Side-chain swaps in a nanobody against a KTSC domain-containing protein

The target was the KTSC domain-containing protein from Haladaptatus pallidirubidus.

Target sequence: MPNQQPISALESTPDEIRVNLGEWVRVQSSNIHRVSYSKFDQVLAIEFHGGREYWYRGVPESIWEGLLAASSKGGYHHQNIKWDFPYVQVRGP

Starting nanobody, numbered sequentially along the chain: QVQLVESGGALVQPGGSLRLSCAASGFISRGALLRWYRQAPGKEREWVAGMNLDDGETSYEDSVKGRFTISRDDARNTVYLQMNSLKPEDTAVYYCNVYDYGQYWGQGTQVTVSS

The predicted pose of the binder on its target:
């Protein structure tokens, strides 16, 4: 998998994000294994099958509730989350 | 404080190409979204393309797919929008946007496609 670096000269000091995620919820999805949310920090965590885990920040609780309610979790993620919120991969290959 | 400066806008003929630049200064967190928008006269500003700055994944609005490409030059702290096969309907002011903890906008650069 190609590894692209962030624009390095724009980042003067790494931010450490200290987040207390809520209980993980296992979901029925072909690609998403489980999800968690921190209302206080507005962080949505998604772990995909295979172990990759991404954190999305600035995510309102309404987006979290919509994800839990969606009939297609992967579709909801693509339409409402992936391109609307900053994200980083925190775990996985 | 993030500051963004677009450049590269010009008058070109239909079928031509341009490369827009977005030079950034200040701190941008890993995983911020860099986005290009455009606004034609009398119309709402519309999203054109985006890139996640952590993994470099990109997405494009349907009418520009295959014609526009985002790339970046980490050494120059700059993101580019390569625009090929330009059409009159691509005429607009093009804006660079960064979504990090807040949103930051450049001043815009004018692209005019006219015979």
């Amino acid at each position: 998998m190609p590894n692209q670096q962030p624009i390095s000269a724009l980042e003067s000091t790494p931010d450490e994000i200290r987040v207390n995620l809520g209980e993980w919820v296992r979901v029925q999805s072909s690609n998403i294994h489980r999800v968690s949310y921190s209302k206080f920090d507005q962080v949505l965590a998604i772990e995909f099958h295979g172990g990759r885990e991404y954190w999305y920040r600035g995510v309102p609780e309404s987006i979290w509730e919509g994800l839990l309610a969606a009939s297609s979790k992967g579709g909801y993620h693509h339409q409402n989350i992936k391109w609307d919120f900053p994200y980083v991969q925190v775990r996985g290959p | 404080q993030v500051q963004l400066v677009e450049s590269g806008g010009a008058l070109v003929q239909p079928g031509g190409s341009l490369r827009l630049s977005c030079a950034a200064s200040g701190f941008i967190s890993r995983g911020a979204l860099l986005r290009w928008y455009r606004q034609a006269p009398g119309k709402e500003r519309e999203w054109v393309a985006g890139m996640n700055l952590d993994d470099g994944e990109t997405s494009y609005e349907d009418s520009v797919k295959g014609r526009f490409t985002i790339s970046r030059d980490d050494a120059r702290n700059t993101v580019y929008l390569q625009m090929n096969s330009l059409k009159p309907e691509d005429t607009a002011v093009y804006y660079c946007n960064v979504y990090d903890y807040g949103q930051y906008w450049g001043q815009g650069t004018q692209v005019t496609v006219s015979s």

All structures and binding outcomes described here were computed, not measured.

The first trial was Asn52Tyr in the binder's CDR2, where the asparagine lay against target Tyr87 and hydrogen-bonded to its backbone. When binding was assessed, the variant was predicted to bind less strongly than the starting nanobody, which remained the working design. It could not be placed reliably on the target, perhaps because tyrosine was too long for a spot so close to the target's main chain.

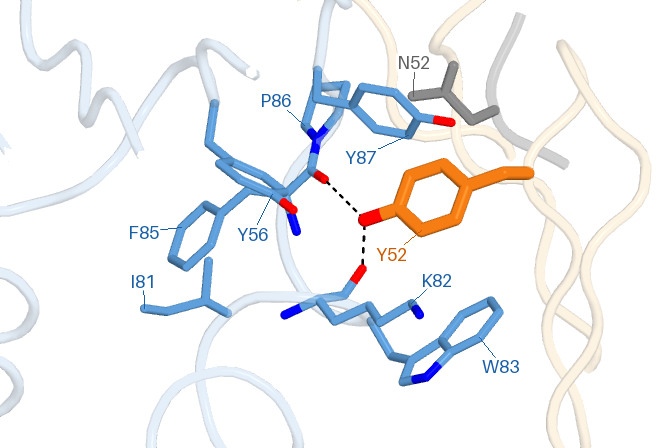
Asn52Tyr is shown with the old side chain in gray, the new one in orange and target residues, including Lys82, Trp83 and Tyr87, in blue. Each close-up shows one of several predicted models, with close polar atoms joined by dashes; the text counts only contacts that most of the models share.

Leu33Val shortened a CDR1 side chain that rested on target Phe85. With this swap, predicted affinity fell steeply. No dependable binding arrangement emerged. Valine is also hydrophobic, but it branches nearer the backbone and probably lacked the reach to fill leucine's space.

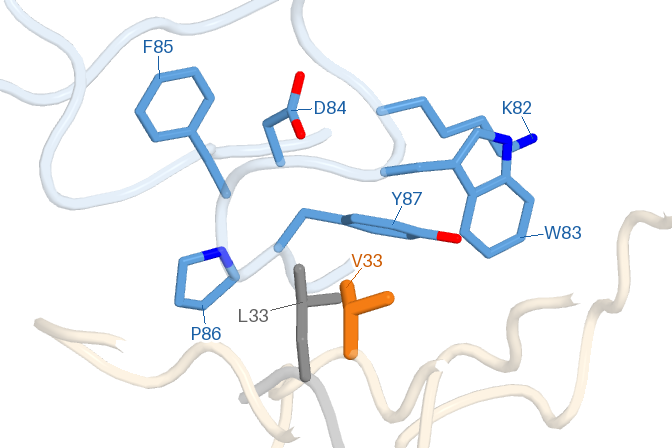
Leu33Val is shown beside target Trp83, Asp84, Phe85 and Pro86.

Asp54Ile replaced a CDR2 aspartate that touched target Val88 and hydrogen-bonded to the backbone of target Gln89. Judged against the working design, the variant's modelled hold was looser. Its placement was uncertain, but an isoleucine side chain cannot hydrogen-bond, and extra hydrophobic surface apparently did not compensate.

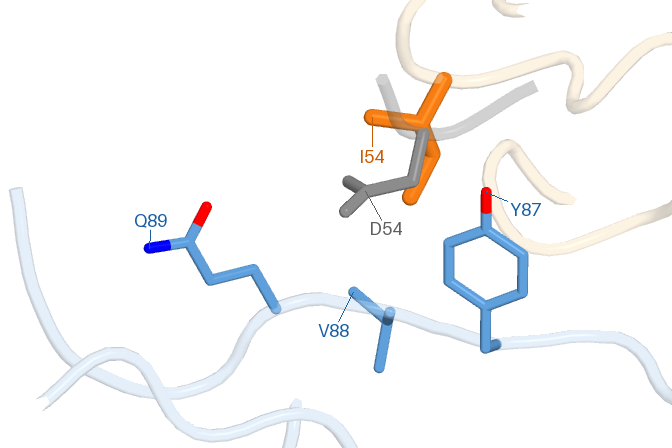
Asp54Ile is shown with target Tyr87, Val88 and Gln89.

Phe27Ser removed a CDR1 ring that only grazed target Leu10. Given this swap, the binder was expected to bind about as well as before, and phenylalanine stayed. The binder shifted, and serine found no lasting contact, which suggested that the ring had contributed little.

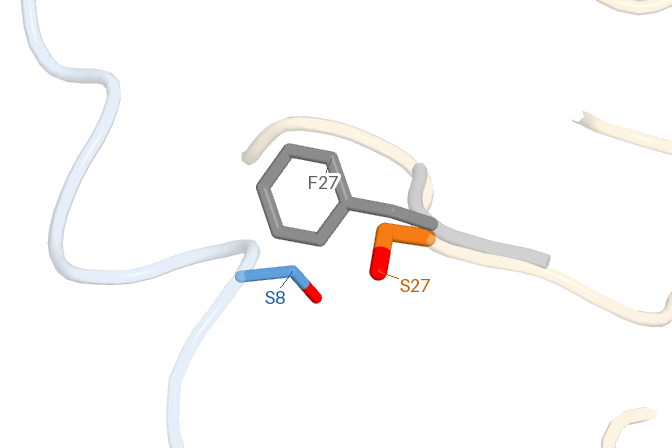
Phe27Ser is shown near target Ser8, with the old binder laid onto the new pose.

Asn52Pro returned to the asparagine beside target Tyr87. The variant was predicted to bind far less strongly than the working design. No trustworthy complex was obtained. Proline offers no hydrogen-bond donor and restricts the backbone, so it may have both removed a polar contact and distorted CDR2.

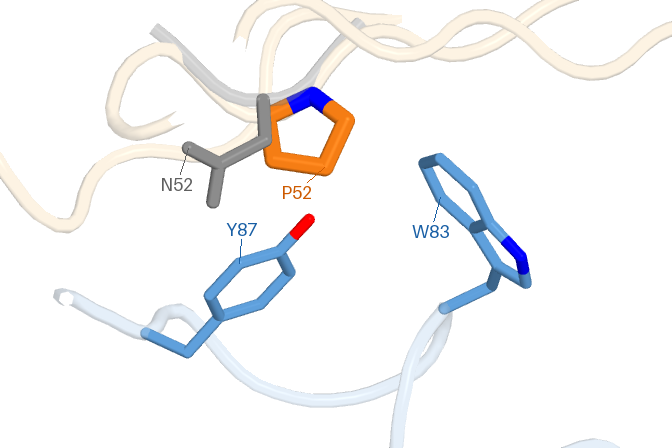
Asn52Pro is shown with target Trp83 and Tyr87, the variant laid onto the earlier design's pose.

Tyr99Leu changed a CDR3 residue that leaned on target Pro86. Computed affinity climbed, and the variant became the working design. Leucine kept the contact with the proline, while the binder shifted and its Leu33 now also met target Trp83. A smaller hydrophobic side chain may have let the neighbouring surfaces settle together more closely.

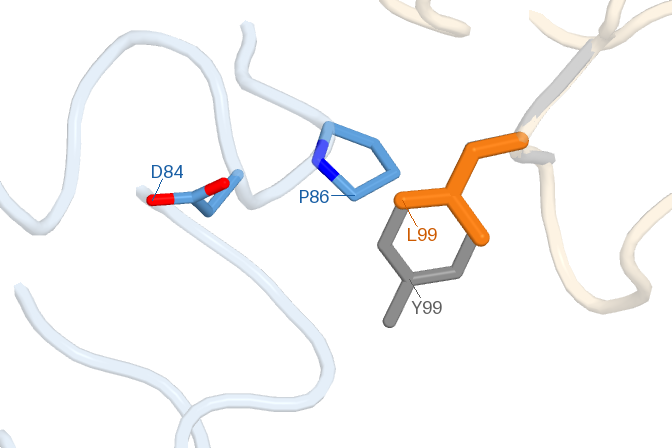
Tyr99Leu is shown by target Asp84 and Pro86, with the old binder laid onto the new pose.

Asp54Asn neutralized an aspartate that now hydrogen-bonded to target Gln4 and still touched target Val88. Beside the working design, the variant's predicted grip was much looser. Its position on the target was unresolved. Since asparagine is nearly the same shape, the negative charge or the carboxylate's way of accepting hydrogen bonds probably mattered.

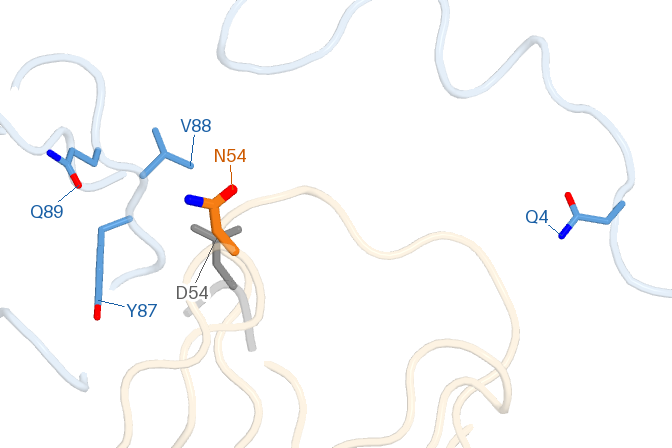
Asp54Asn is shown with target Gln4, Tyr87, Val88 and Gln89.

Arg30Thr altered a CDR1 arginine that lay along target Val88 and hydrogen-bonded to the backbone of target Gln89. With threonine there, the binder was expected to bind worse. It moved, keeping the valine contact but losing the hydrogen bond, presumably because threonine could not reach as far.

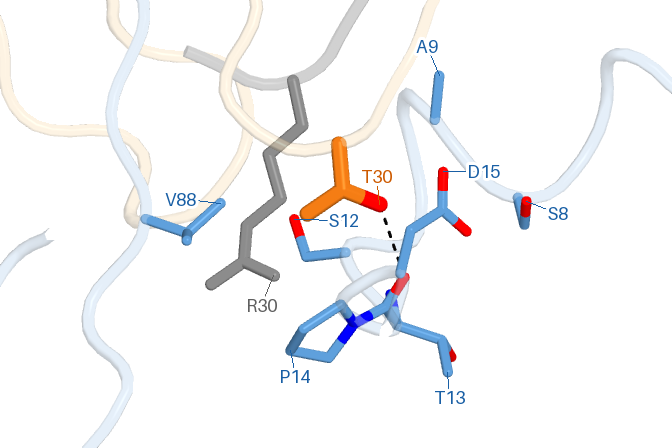
Arg30Thr is shown among target residues including Ser8, Pro14, Asp15 and Val88.

Asn52Lys put a long, charged side chain in place of the amide next to target Tyr87. In the prediction, the variant bound far more weakly than the working design. It had no reliable placement. Lysine can donate hydrogen bonds, but its length, and its positive charge near target Lys82, may have suited the site poorly.

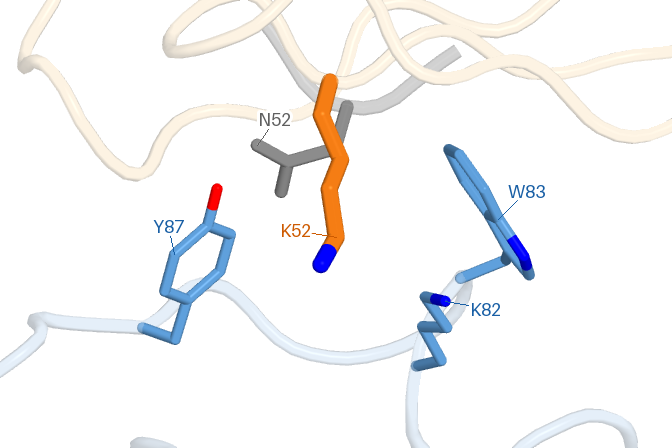
Asn52Lys is shown beside target Lys82, Trp83 and Tyr87.

Gly31Ser added a side chain where the CDR1 backbone hydrogen-bonded directly to the backbone of target Tyr87. Modelled affinity dropped sharply. The variant's contacts could not be established. Such a close approach of main chains may have needed glycine's small size or the unusual backbone angles it allows.

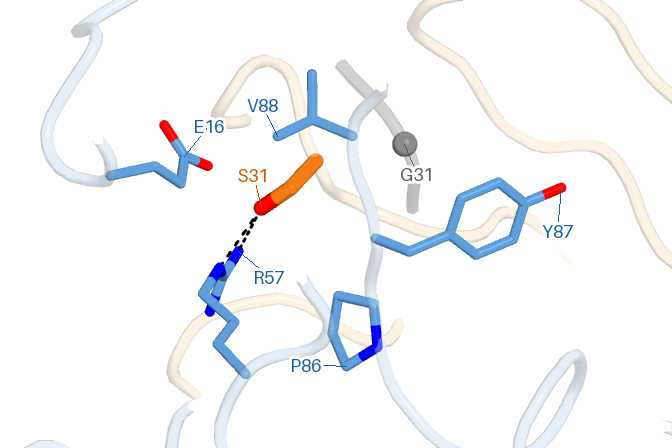
Gly31Ser is shown with target residues including Pro86, Tyr87 and Val88.

Asp54Ile was tried again, now alongside Leu99, with the aspartate contacting target Gln4 and Val88. Against this working design, the computed hold was far looser. Again no clear complex emerged. Neither a hydrophobic residue nor a neutral look-alike had stood in for aspartate, which pointed to the carboxylate itself.

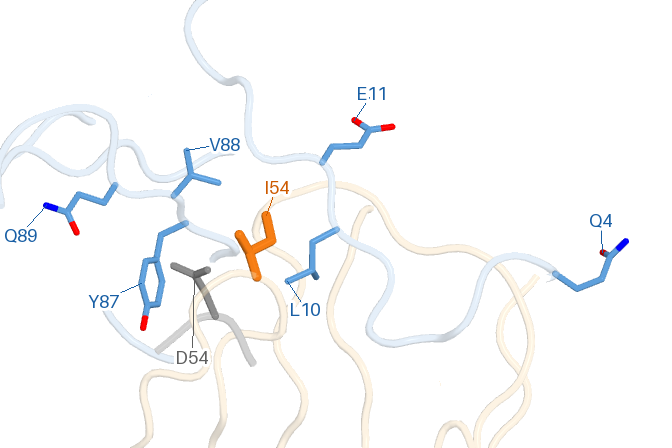
Asp54Ile is shown among target residues including Gln4, Val88 and Gln89.

Tyr101Ser took away a CDR3 ring that rested against target Arg57. The binder was expected to bind much as before, and tyrosine was retained. Serine only brushed the arginine, while binder Leu33 gained a contact with target Tyr87. Either the ring mattered little or the new contact offset its loss.

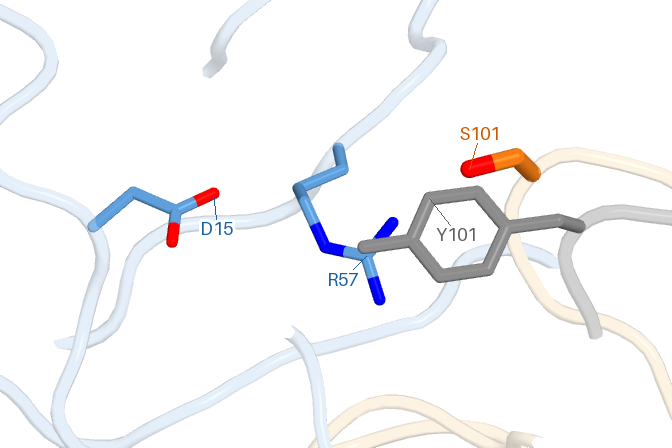
Tyr101Ser is shown with target Asp15 and Arg57.

Thr58Trp enlarged a CDR2 residue that scarcely reached target Trp83. The variant was predicted to bind about as strongly as the working design and was not kept. Tryptophan made equally faint contact, so its bulk seemed to go unused. Binder Arg35 gained a hydrogen bond to the backbone of target Trp83, with no evident net benefit.

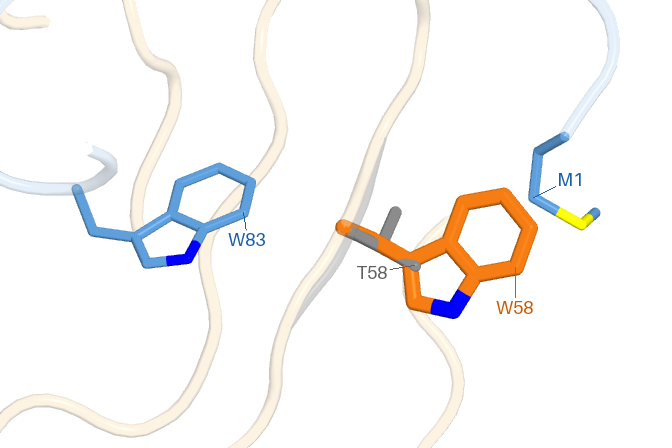
Thr58Trp is shown near target Met1 and Trp83, with the old binder laid onto the new pose.

Thr58Asn put a small amide at the same glancing contact with target Trp83. Predicted affinity was essentially preserved, and threonine stayed. The binder shifted, but asparagine too only skimmed the tryptophan. Tolerance of such different side chains suggested a position on the rim of the interface.

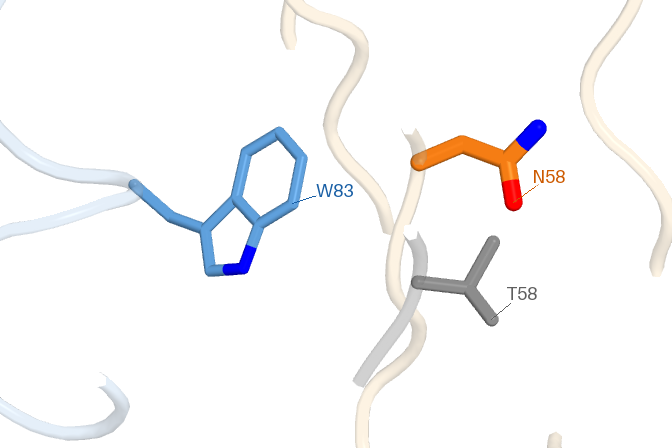
Thr58Asn is shown beside target Trp83.

Arg35Lys exchanged one positive residue for another at a CDR1 position that hardly met target Trp83. Compared with the working design, the modelled hold was firmer, and Lys35 was carried forward with Leu99. Lysine hydrogen-bonded to the backbone of target Trp83. Its compact amino group probably fitted against the carbonyl more readily than arginine's broad guanidinium.

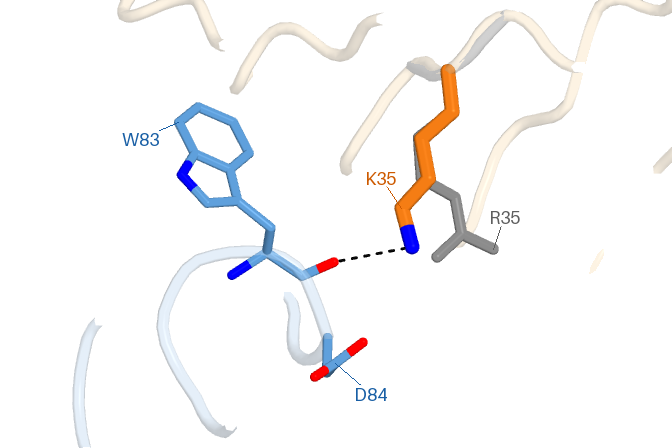
Arg35Lys is shown by target Trp83 and Asp84, with the old binder laid onto the new pose.

Asp100Met replaced the CDR3 aspartate that formed a salt bridge with target Arg57. Given methionine, the binder was expected to bind less well. It shifted, leaving the new side chain in only light contact with target Pro86. Binder Leu33 picked up target Tyr87, but that apparently did not repay the lost charge pair.

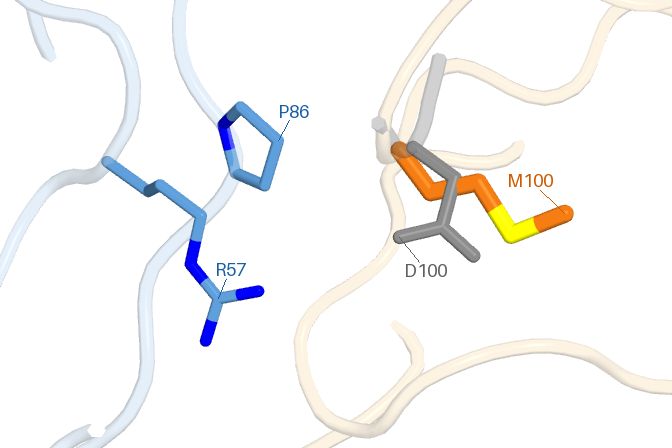
Asp100Met is shown with target Arg57 and Pro86.

Lys35Gln changed the lysine that bonded to the backbone of target Trp83. The variant was computed to bind much less strongly than the working design. Its binding geometry was uncertain. Glutamine is shorter than lysine and arginine and is uncharged, so reach, positive charge or both seemed important here.

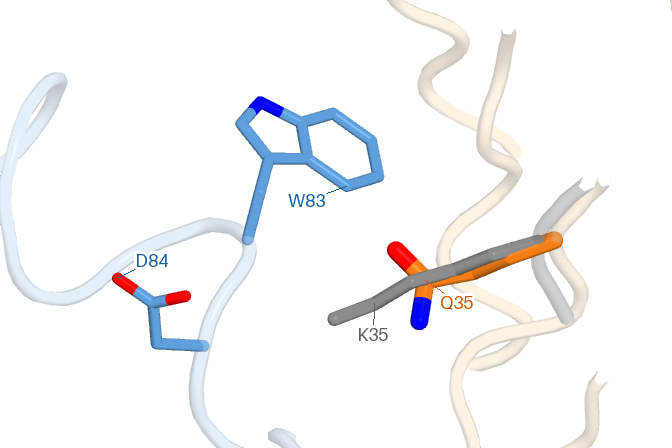
Lys35Gln is shown with target Trp83 and Asp84, the variant laid onto the earlier design's pose.

Asn52Phe set a nonpolar ring where asparagine touched target Tyr87 and bonded to its backbone. Predicted affinity plunged. No credible placement was found. Phenylalanine may have crowded the site while leaving the target's backbone without a polar partner.

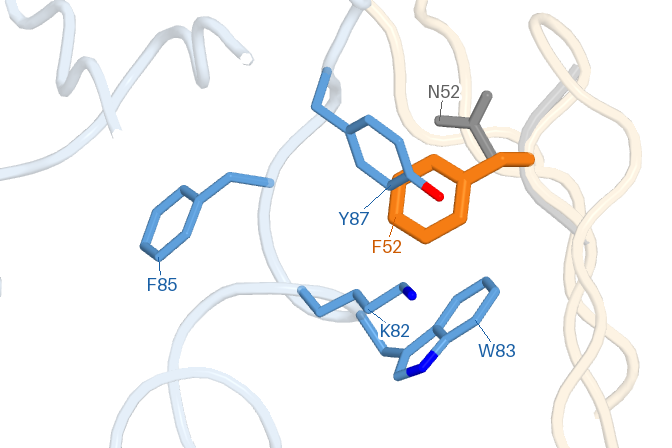
Asn52Phe is shown with target Lys82, Trp83, Phe85 and Tyr87, the variant laid onto the earlier design's pose.

Asn52His set a polar ring at that same contact with target Tyr87 and its backbone. Judged against the working design, the predicted hold was far firmer, and the swap was kept. The binder shifted, and histidine hydrogen-bonded to the backbone of target Lys82 while nestling against target Trp83 and Tyr87. Binder Asp54 also gained contact with that tyrosine. Histidine probably combined what the other replacements could not, being compact enough to fit, flat enough to pack against aromatic rings and able to hydrogen-bond at short range.

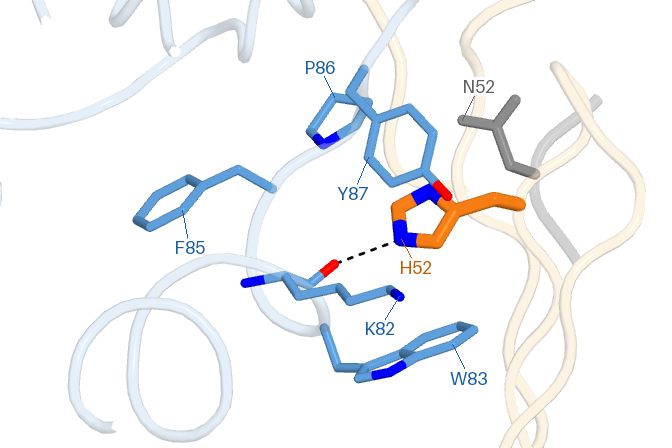
Asn52His is shown among target residues including Lys82, Trp83 and Tyr87.

The best design overall carried Arg35Lys, Asn52His and Tyr99Leu. It was predicted to bind far better than the starting nanobody, and its interface was modelled with confidence.

Final sequence: QVQLVESGGALVQPGGSLRLSCAASGFISRGALLKWYRQAPGKEREWVAGMHLDDGETSYEDSVKGRFTISRDDARNTVYLQMNSLKPEDTAVYYCNVLDYGQYWGQGTQVTVSS

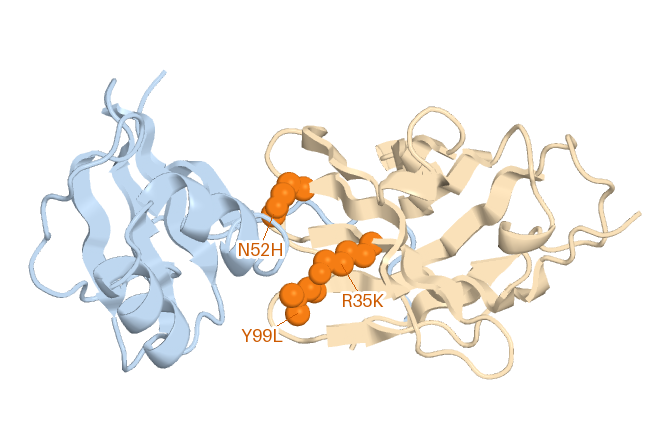
The whole final complex is shown with the target in pale blue, the binder in pale orange and the side chains that differ from the start as orange spheres.

The predictions favored a binder that followed the target from Lys82 to Gln89, covering its hydrophobic side chains and hydrogen-bonding to its backbone. Those backbone bonds came from the binder's long Arg30, its Gly31 with no side chain in the way, its positive Lys35, its compact, polar His52 and its acidic Asp54. For packing, leucine was preferred at binder position 33, over target Trp83 to Pro86, and at position 99, against target Pro86. Binder Asp100 supplied a negative partner for target Arg57. Binder Glu57 paired with target Lys82, and binder Asp55 bonded to target Tyr87, though neither was varied.

The predictions disfavored shortening binder residues 30 or 33, adding a side chain at 31, removing the charge at 35, 54 or 100, and placing proline, lysine or a six-membered ring at 52. Swaps at binder positions 27, 58 and 101 made little difference. At the central positions, close chemical relatives often fared very differently, so the predictions favored matching a side chain's exact length and hydrogen-bonding groups to its site.